A surface that mixes exposed hydrophobic groups with charged side chains sets a binder two tasks: cover the greasy patches, and leave every charge either paired or in water. This site, on a secreted protein or lipoprotein from Streptomyces, has that mixture, spread over helices, strands and a proline-rich loop. All structures and binding effects described here are computed predictions, and none has been measured.

The target, possibly one domain of the full protein: MQAAYDRYWSVIAAAYAQADSKGTDLKKVATGSAYARIESGLAHLRDAGQITVGSPLYSGTSITFQEGAKLKTAVITGCTDVSKWKPVNKKTGEEITLPPERRVRYITTLTAEKWPTGWMILEEKIQDQAC

The starting minibinder, 69 residues long: SKEKKRKLKKYAREFLKAYEENNEEKQKEILKKISKVTGFGWGDPDEQKPPGPLSLKDLVAAMKRIVRE

Here is the predicted structure of the unmutated complex.
């Protein structure tokens, strides 16, 4: 489970760095609404002519397994830190000015389901809770 | 640019009015317009993954700052 959590963030960082999931393992680590949100974010970057530099960081991971479903399910909660993950203009490399009101450290909850090929992230919820 | 700044102020004022009227649909519509001007997603909080979420309280504070500037 931990390895799938680590890959999820690594793949997101790689995809956002080019504003495109092409050539990444995104479909191997994410599905459902998590996949849709990632593709939506990539599309926004492409429309704006932007990519990201840096990556999200995370800490304090807590994993809870849920039984009784047809497929094994896990809920992963942790602190996500995006202070070092910034959009830039793709052509010039200039940093995009972000609103100072945004939160850079927040609780994120992932829902994962075990598939024959490995754990898949189905849903990501960003909590309105700082950490 | 001065044109982007003028549009942003206009939309920020419209957002604050929609907020005072509890018009959630108008709030979301205006956030999409703001996102187009700024080049990053101020829109639906569920879609604002990078560079991090903005709560409704944070959005109001940001719009008030934009109007002042």
């Amino acid at each position: 489970m931990q390895a799938a959590y680590d890959r999820y963030w690594s793949v997101i960082a790689a995809a956002y760095a080019q504003a495109d999931s092409k050539g990444t393992d995104l479909k191997k680590v994410a599905t459902g609404s998590a996949y849709a949100r990632i593709e939506s974010g990539l599309a926004h970057l492409r429309d704006a002519g932007q990519i990201t530099v840096g990556s999200p960081l995370y800490s304090g991971t807590s994993i809870t397994f849920q039984e009784g479903a047809k497929l094994k399910t896990a809920v992963i909660t942790g602190c996500t830190d995006v202070s070092k993950w910034k959009p830039v203009n793709k052509k010039t490399g200039e940093e995009i000015t972000l609103p100072p009101e945004r939160r850079v450290r927040y609780i994120t909850t992932l829902t994962a389901e075990k598939w024959p090929t490995g754990w898949m992230i189905l849903e990501e919820k960003i909590q309105d809770q700082a950490c | 640019s001065k044109e982007k700044k003028r549009k942003l102020k206009k939309y920020a004022r419209e957002f604050l009015k929609a907020y005072e009227e509890n018009n959630e649909e108008k709030q979301k519509e205006i956030l999409k317009k703001i996102s187009k001007v700024t080049g990053f997603g101020w829109g639906d909080p569920d879609e604002q993954k990078p560079p991090g979420p903005l709560s409704l309280k944070d959005l109001v504070a940001a719009m008030k700052r934009i109007v002042r500037e």

The binder engages mainly through a long loop. Its Phe40, Trp42 and Leu54 gather around target Pro99, while the backbones of its Gly39 and Pro53 hydrogen-bond to target Gln50 and Arg103, respectively. Its third helix lies against target Pro100 and Glu101. Each variant makes one mutation in the binder and is compared with the running best, initially this starting design.

## Asp46 to Glu

Binder Asp46, in the long loop, has no consistent partner on the target. Lengthening it to Glu leaves the ranking about level, and the starting design stays. The glutamate only grazes target Ser40. Binder Asp58 loses its salt bridge to target Arg103, which suggests that this pair contributes little.

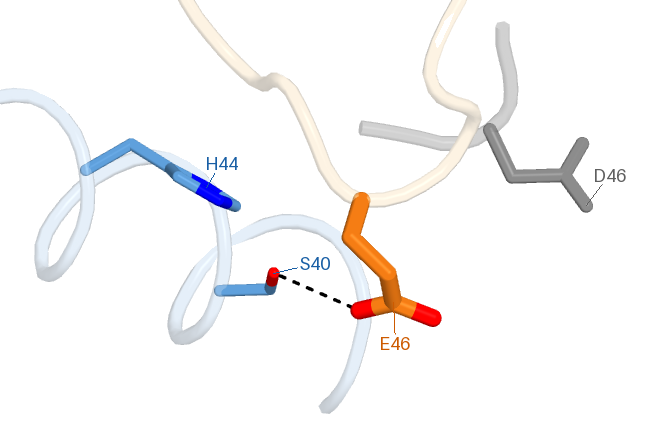
Asp46 to Glu near target Ser40 and His44, with the old binder overlaid on the new pose, the old side chain gray, the new one orange and target residues blue. Only one of the repeated predictions is pictured each time, with dashes for its possible hydrogen bonds; some don't hold up in repeat predictions, and the text doesn't count them.

## Arg65 to Tyr

On the binder's third helix, Arg65 rests against target Pro100 and forms a salt bridge with target Glu101. With Tyr here, the variant ranks far worse and cannot be placed reliably on the target. A ring could cover a proline, but it offers the glutamate no positive charge, which is probably what matters.

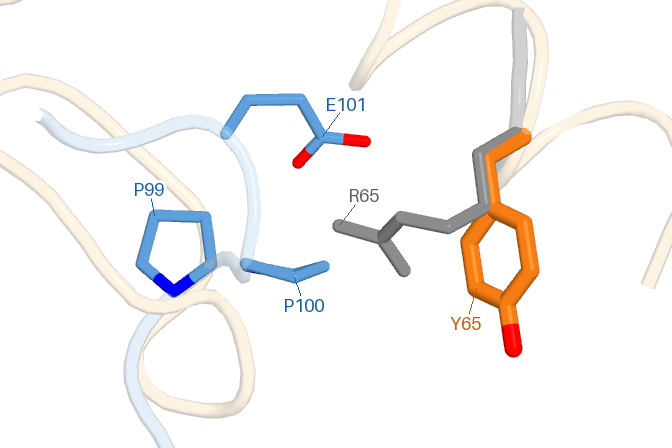
Arg65 to Tyr, overlaid on the earlier pose beside target Pro99, Pro100 and Glu101.

## Ala61 to Lys

One helical turn earlier, binder Ala61 just brushes target Glu101. Lys is predicted to leave binding much as it was and is not kept. The longer chain lies against Glu101 without forming a salt bridge, so merely bringing opposite charges close seems to earn little.

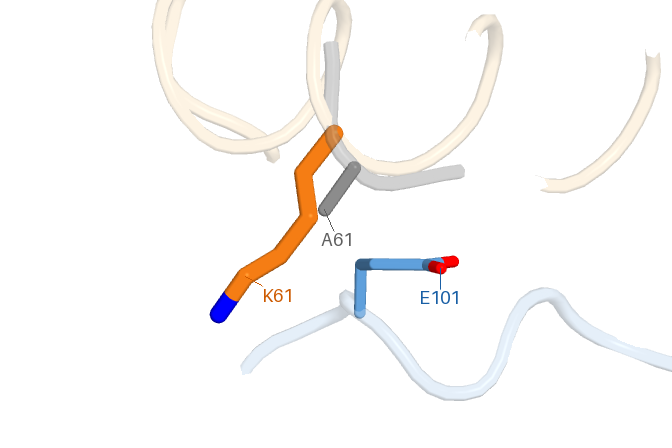
Ala61 to Lys beside target Glu101.

## Ala62 to Arg

Binder Ala62 sets its methyl group against target Glu101. Replacing it with Arg is predicted to weaken binding greatly, and no dependable bound arrangement emerges. Although the charge complements the glutamate, there is probably too little room for so long a side chain.

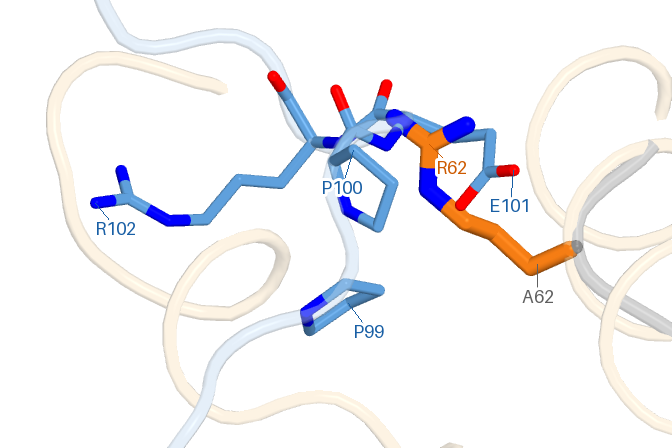
Arg in place of Ala62, overlaid on the earlier pose with target Pro99, Pro100, Glu101 and Arg102.

## Ala62 to Glu

The same alanine, touching target Glu101, now becomes Glu. This variant also ranks far worse, with its placement uncertain. Repulsion may contribute, but since both charges fare badly, size is the simpler explanation.

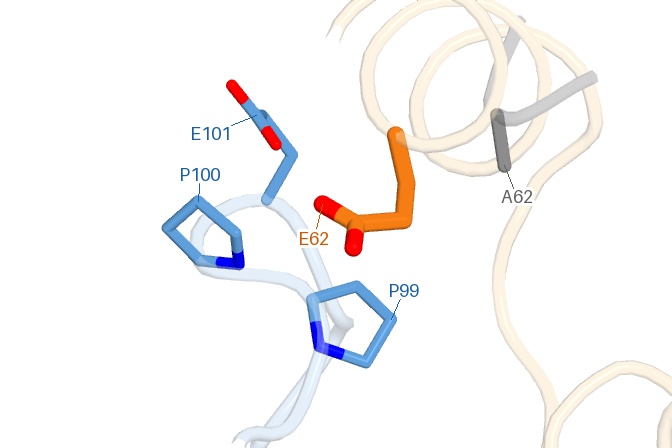
Ala62 to Glu near target Pro99, Pro100 and Glu101.

## Gly41 to Phe

Gly41 in the binder loop makes no lasting contact with the target. Phe at this position is predicted to strengthen binding, and the variant becomes the running best. The new ring lies against target His44, plausibly burying surface that glycine leaves open. The loop also adjusts: binder Gln48 gains a hydrogen bond to target Arg103, while binder Pro51 loses its backbone bond to target Arg102.

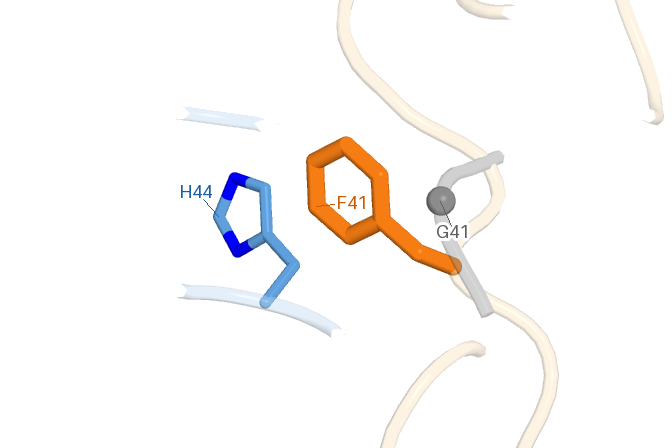
Gly41 to Phe beside target His44.

## Phe40 to Tyr

Next door, binder Phe40 covers target Leu98 and Pro99. Tyr adds only a hydroxyl, and it ranks worse than the running best. The ring keeps both partners, and binder Pro50 even gains contact with target Tyr16, so the contacts do not explain the loss. One possibility is the cost of drawing a hydroxyl out of water beside a nonpolar patch.

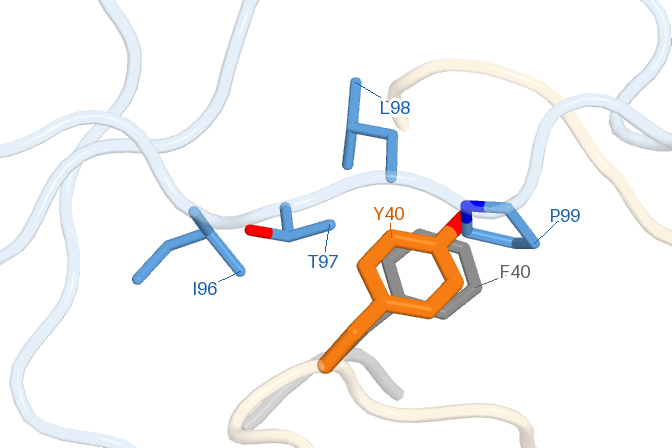
Phe40 to Tyr with target Ile96, Thr97, Leu98 and Pro99.

## Lys28 to Arg

Lys28, on the binder's second helix, has no regular target contact. Exchanging it for Arg makes no appreciable difference to predicted binding, and Lys stays. Binder Gln48 picks up a contact with target Ile126, but the arginine itself remains outside the interface, which likely explains the indifference.

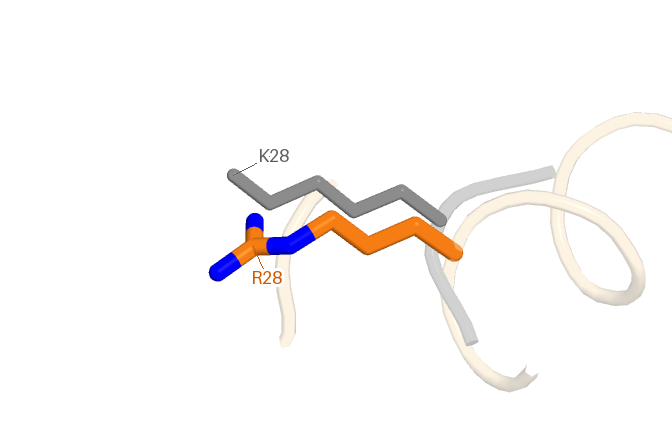
Lys28 to Arg, with no target residue near enough to draw.

## Arg65 to Leu

In the running best, binder Arg65 lies along target Pro100 and Glu101 and pairs with the latter's charge. Leu is predicted to weaken binding sharply, leaving no trustworthy model of the complex. It can mimic arginine's hydrocarbon stem, but apparently the charged tip is needed too.

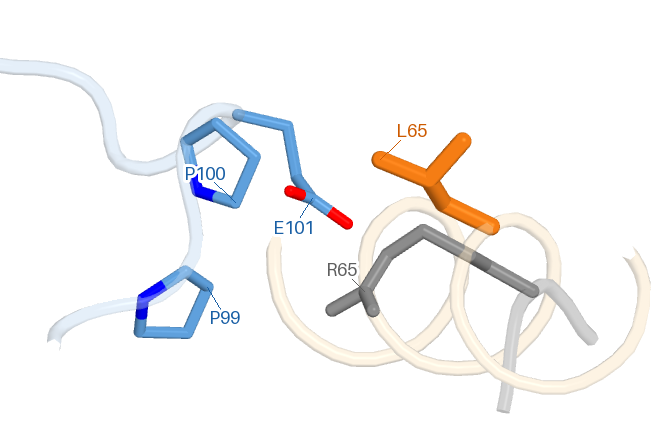
Arg65 to Leu near target Pro99, Pro100 and Glu101.

## Gly39 to Tyr

Binder Gly39 hydrogen-bonds through its backbone to target Gln50. The Tyr variant ranks far worse. That bond survives, but the ring finds no partner, and target Arg103 loses both its hydrogen bond with binder Gln48 and its packing with binder Pro53. Accommodating a bulky ring may disturb the loop further along.

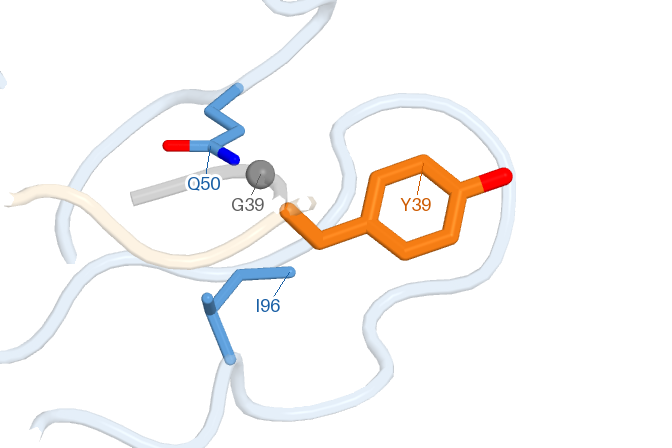
Gly39 to Tyr with target Gln50 and Ile96.

## Arg65 to Glu

Changing binder Arg65 to Glu reverses the charge that faces target Pro100 and Glu101. The result ranks far worse, and its position on the target is unresolved. An attractive pair has presumably become a repulsive one.

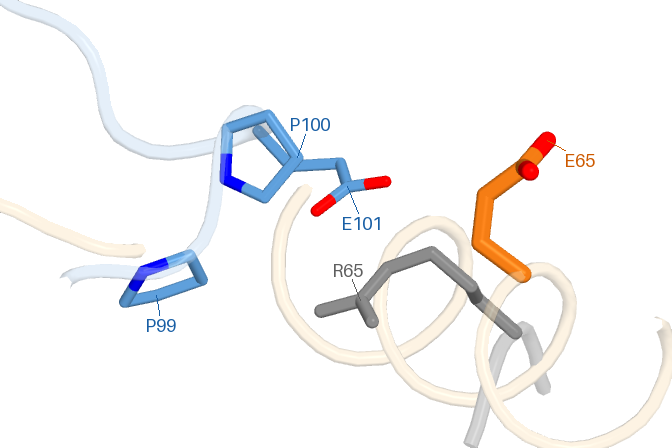
Arg65 to Glu alongside target Pro99, Pro100 and Glu101.

## Phe40 to Met

Here binder Phe40, the ring over target Leu98 and Pro99, gives way to a flexible hydrophobic chain. Met is predicted to weaken binding. It holds only Leu98, and binder Leu54 also loses touch with target Pro99. The flat phenyl ring seems to organize this cluster in a way that hydrophobicity alone cannot.

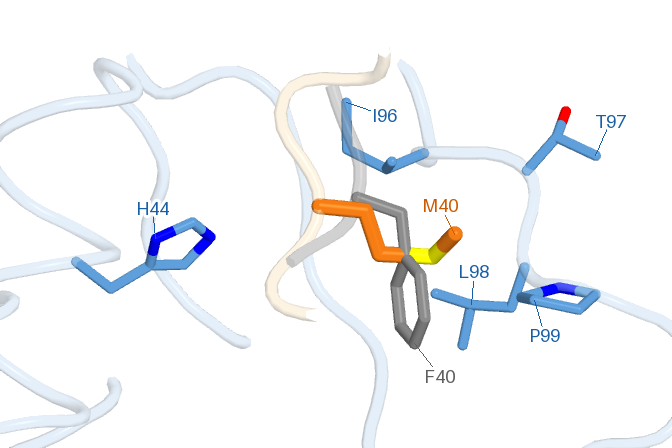
Phe40 to Met among target His44, Ile96, Thr97, Leu98 and Pro99.

## Gly39 to Asn

Binder Gly39, the backbone partner of target Gln50, receives a modest polar side chain. Asn ranks about the same as the running best and is not carried forward. It keeps the backbone bond and touches target Ala48, while binder Asp58 meets target Glu101. Glycine thus appears dispensable, which points to bulk as the trouble with Tyr.

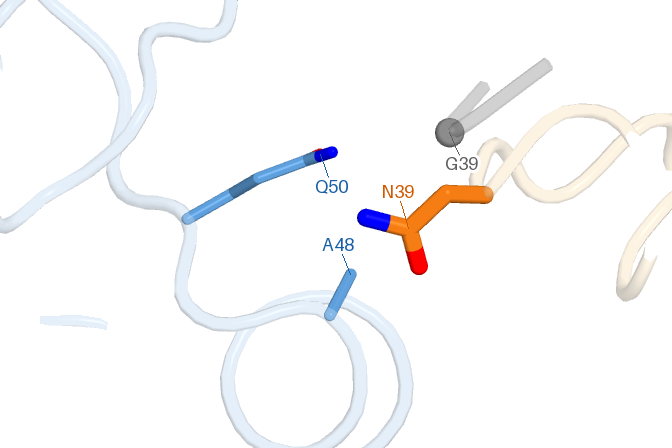
Gly39 to Asn beside target Ala48 and Gln50.

## Arg65 to Val

Short, branched Val replaces binder Arg65, which reaches target Pro100 and Glu101. Predicted binding weakens greatly, and no convincing complex forms. Val cannot make the salt bridge and is a poor helix former besides. The shared feature of Tyr, Leu, Glu and Val, however, is the missing positive charge, making that the likeliest cause.

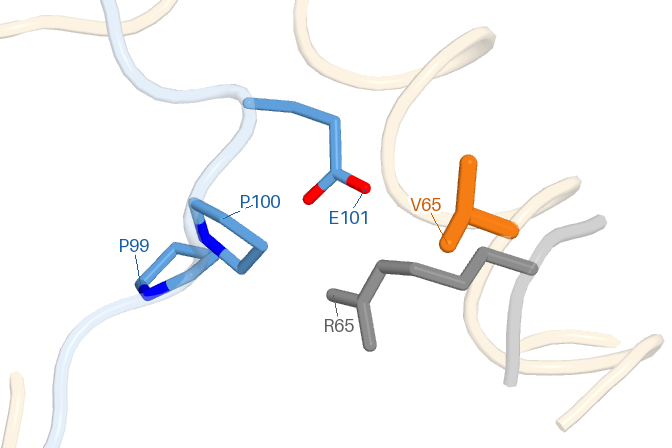
Arg65 to Val near target Pro99, Pro100 and Glu101.

## Ser55 to Pro

Binder Ser55, in the loop just before the third helix, makes glancing contact with target Arg103. Pro here ranks worse. It sits more fully against that arginine, but contacts shift along the loop. Binder Gln48 loses hydrogen bonds to target Arg37 and Arg103, and binder Asp46 takes up a backbone bond to Arg37. Binder Pro51 trades target Trp85 for Leu98, and binder Pro50 meets target Tyr16. Proline's restricted backbone may impose a less favorable fit overall.

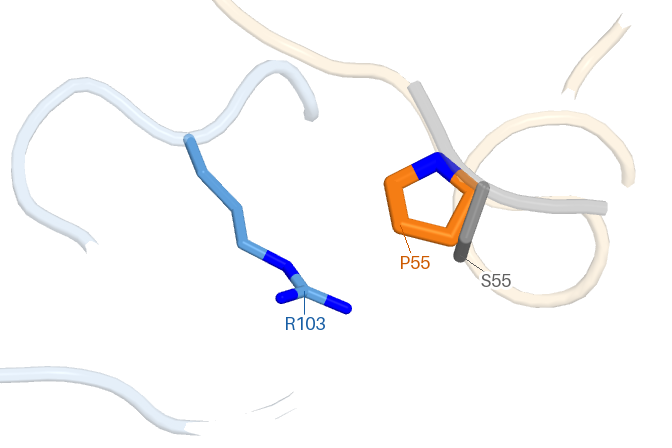
Ser55 to Pro beside target Arg103.

## Pro50 to Gly

Binder Pro50 leans on target Trp85, and Gly removes its ring and frees the backbone. This mutation is predicted to strengthen binding greatly, so it joins Phe41 in the running best.

Gly50 itself hardly reaches Trp85, and the gains appear in its neighbors. Binder Lys49 now contacts target Ile12, binder Gln48 meets target Ser40, and the backbone of binder Pro45 hydrogen-bonds to target Arg37. In exchange, Gln48 gives up its bonds to target Arg37 and Arg103, and binder Asp58 its salt bridge to Arg103. The added freedom probably lets the loop settle better against the target's helices.

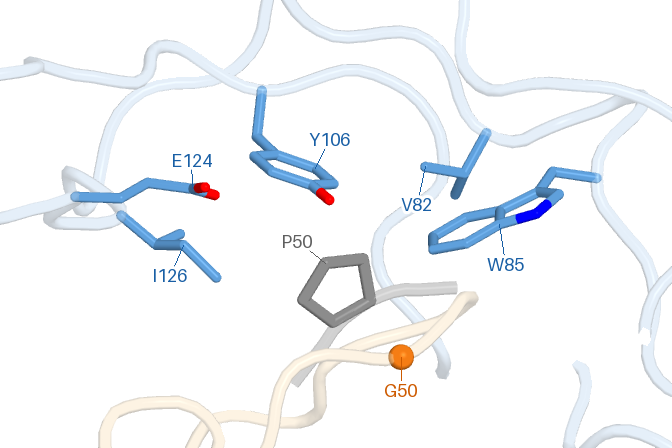
Pro50 to Gly among target Val82, Trp85, Tyr106, Glu124 and Ile126.

## Lys49 to Gln

Binder Lys49 now nestles among target Trp9, Ile12, Arg37, Ile38 and Trp85. Its backbone hydrogen-bonds to target Tyr16 and Arg37, and its amine pairs with target Glu124, though close to the like charge of Arg37. With Gln, the ranking is essentially unchanged, so Lys is retained.

Gln keeps the backbone bonds, lies against target Tyr16, Arg37 and Ile38, and hydrogen-bonds to Glu124. Relief from the nearby positive charge may offset the lost salt bridge and tryptophan contacts.

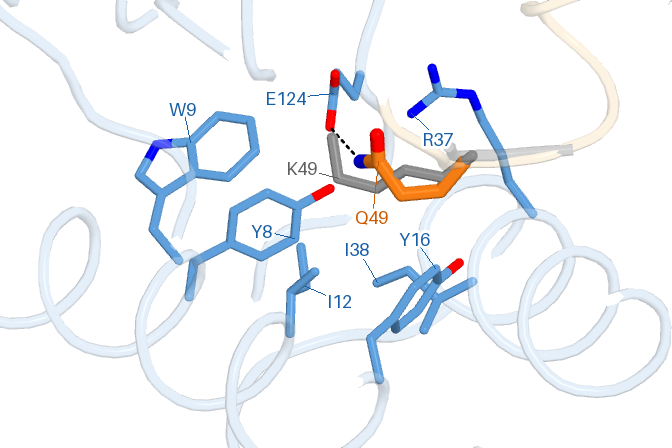
Lys49 to Gln with target Trp9, Ile12, Tyr16, Arg37, Ile38 and Glu124.

## Ala62 to Val

Val adds a little uncharged bulk to binder Ala62 where it meets target Glu101. The variant ranks far worse. Val still touches Glu101, while binder Phe41 gains target Leu45 and binder Gln48 loses target Ser40. These small shifts hardly account for so large a drop. Taken with Arg and Glu, the result suggests that the helix needs a very small side chain here to sit close.

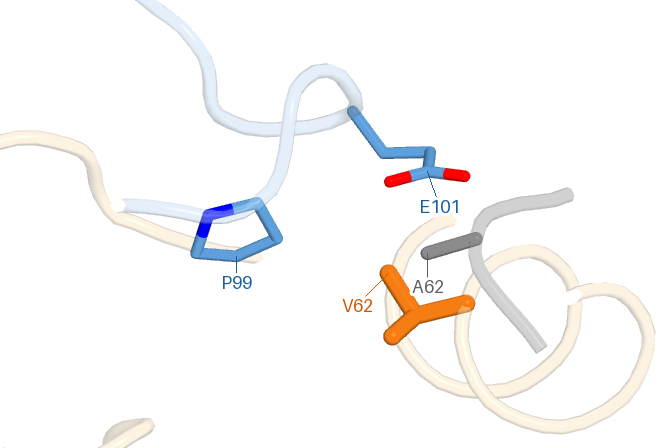
Ala62 to Val beside target Pro99 and Glu101.

## What this target wants

The best design overall carries Gly41 to Phe and Pro50 to Gly. It ranks far better than the start, and its interface is predicted with confidence.

Its sequence: SKEKKRKLKKYAREFLKAYEENNEEKQKEILKKISKVTGFFWGDPDEQKGPGPLSLKDLVAAMKRIVRE

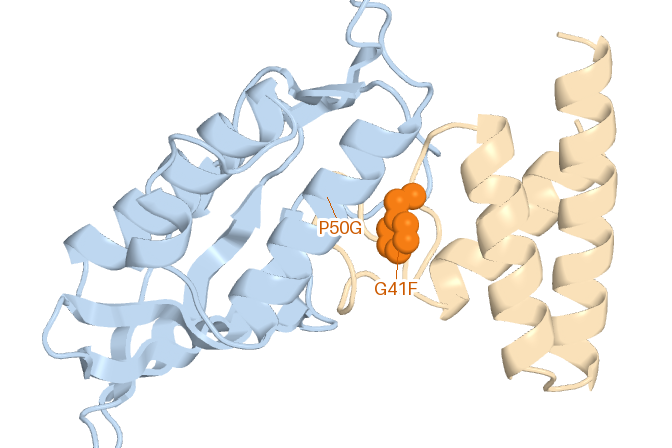
The whole final complex, with the target pale blue, the binder pale orange and the mutated positions, Phe41 and Gly50, as orange spheres.

The predictions favor a close, specific fit around the target's proline-rich loop. Binder position 65 wants Arg to pair with target Glu101, and position 62 wants the small methyl of Ala. At binder position 40, Phe suits target Leu98 and Pro99 better than Tyr or Met does. Binder Trp42, Pro53 and Leu54 also line this part of the interface, though no variant tests them.

Toward the target's helices, the models favor Phe at binder position 41, against target His44, and flexible Gly at position 50. Binder position 49 accepts Lys or Gln, each offering a hydrocarbon stem and a polar tip for target Glu124 while its backbone bonds to target Tyr16 and Arg37.

The predictions argue against removing the binder's positive charge at 65, enlarging 62, placing a bulky ring at 39 or stiffening 55 with proline. The peripheral changes tried at 28, 46 and 61 offer little. A mutation is best judged by how the whole loop settles, since giving up a local contact can improve the predicted fit of its neighbors.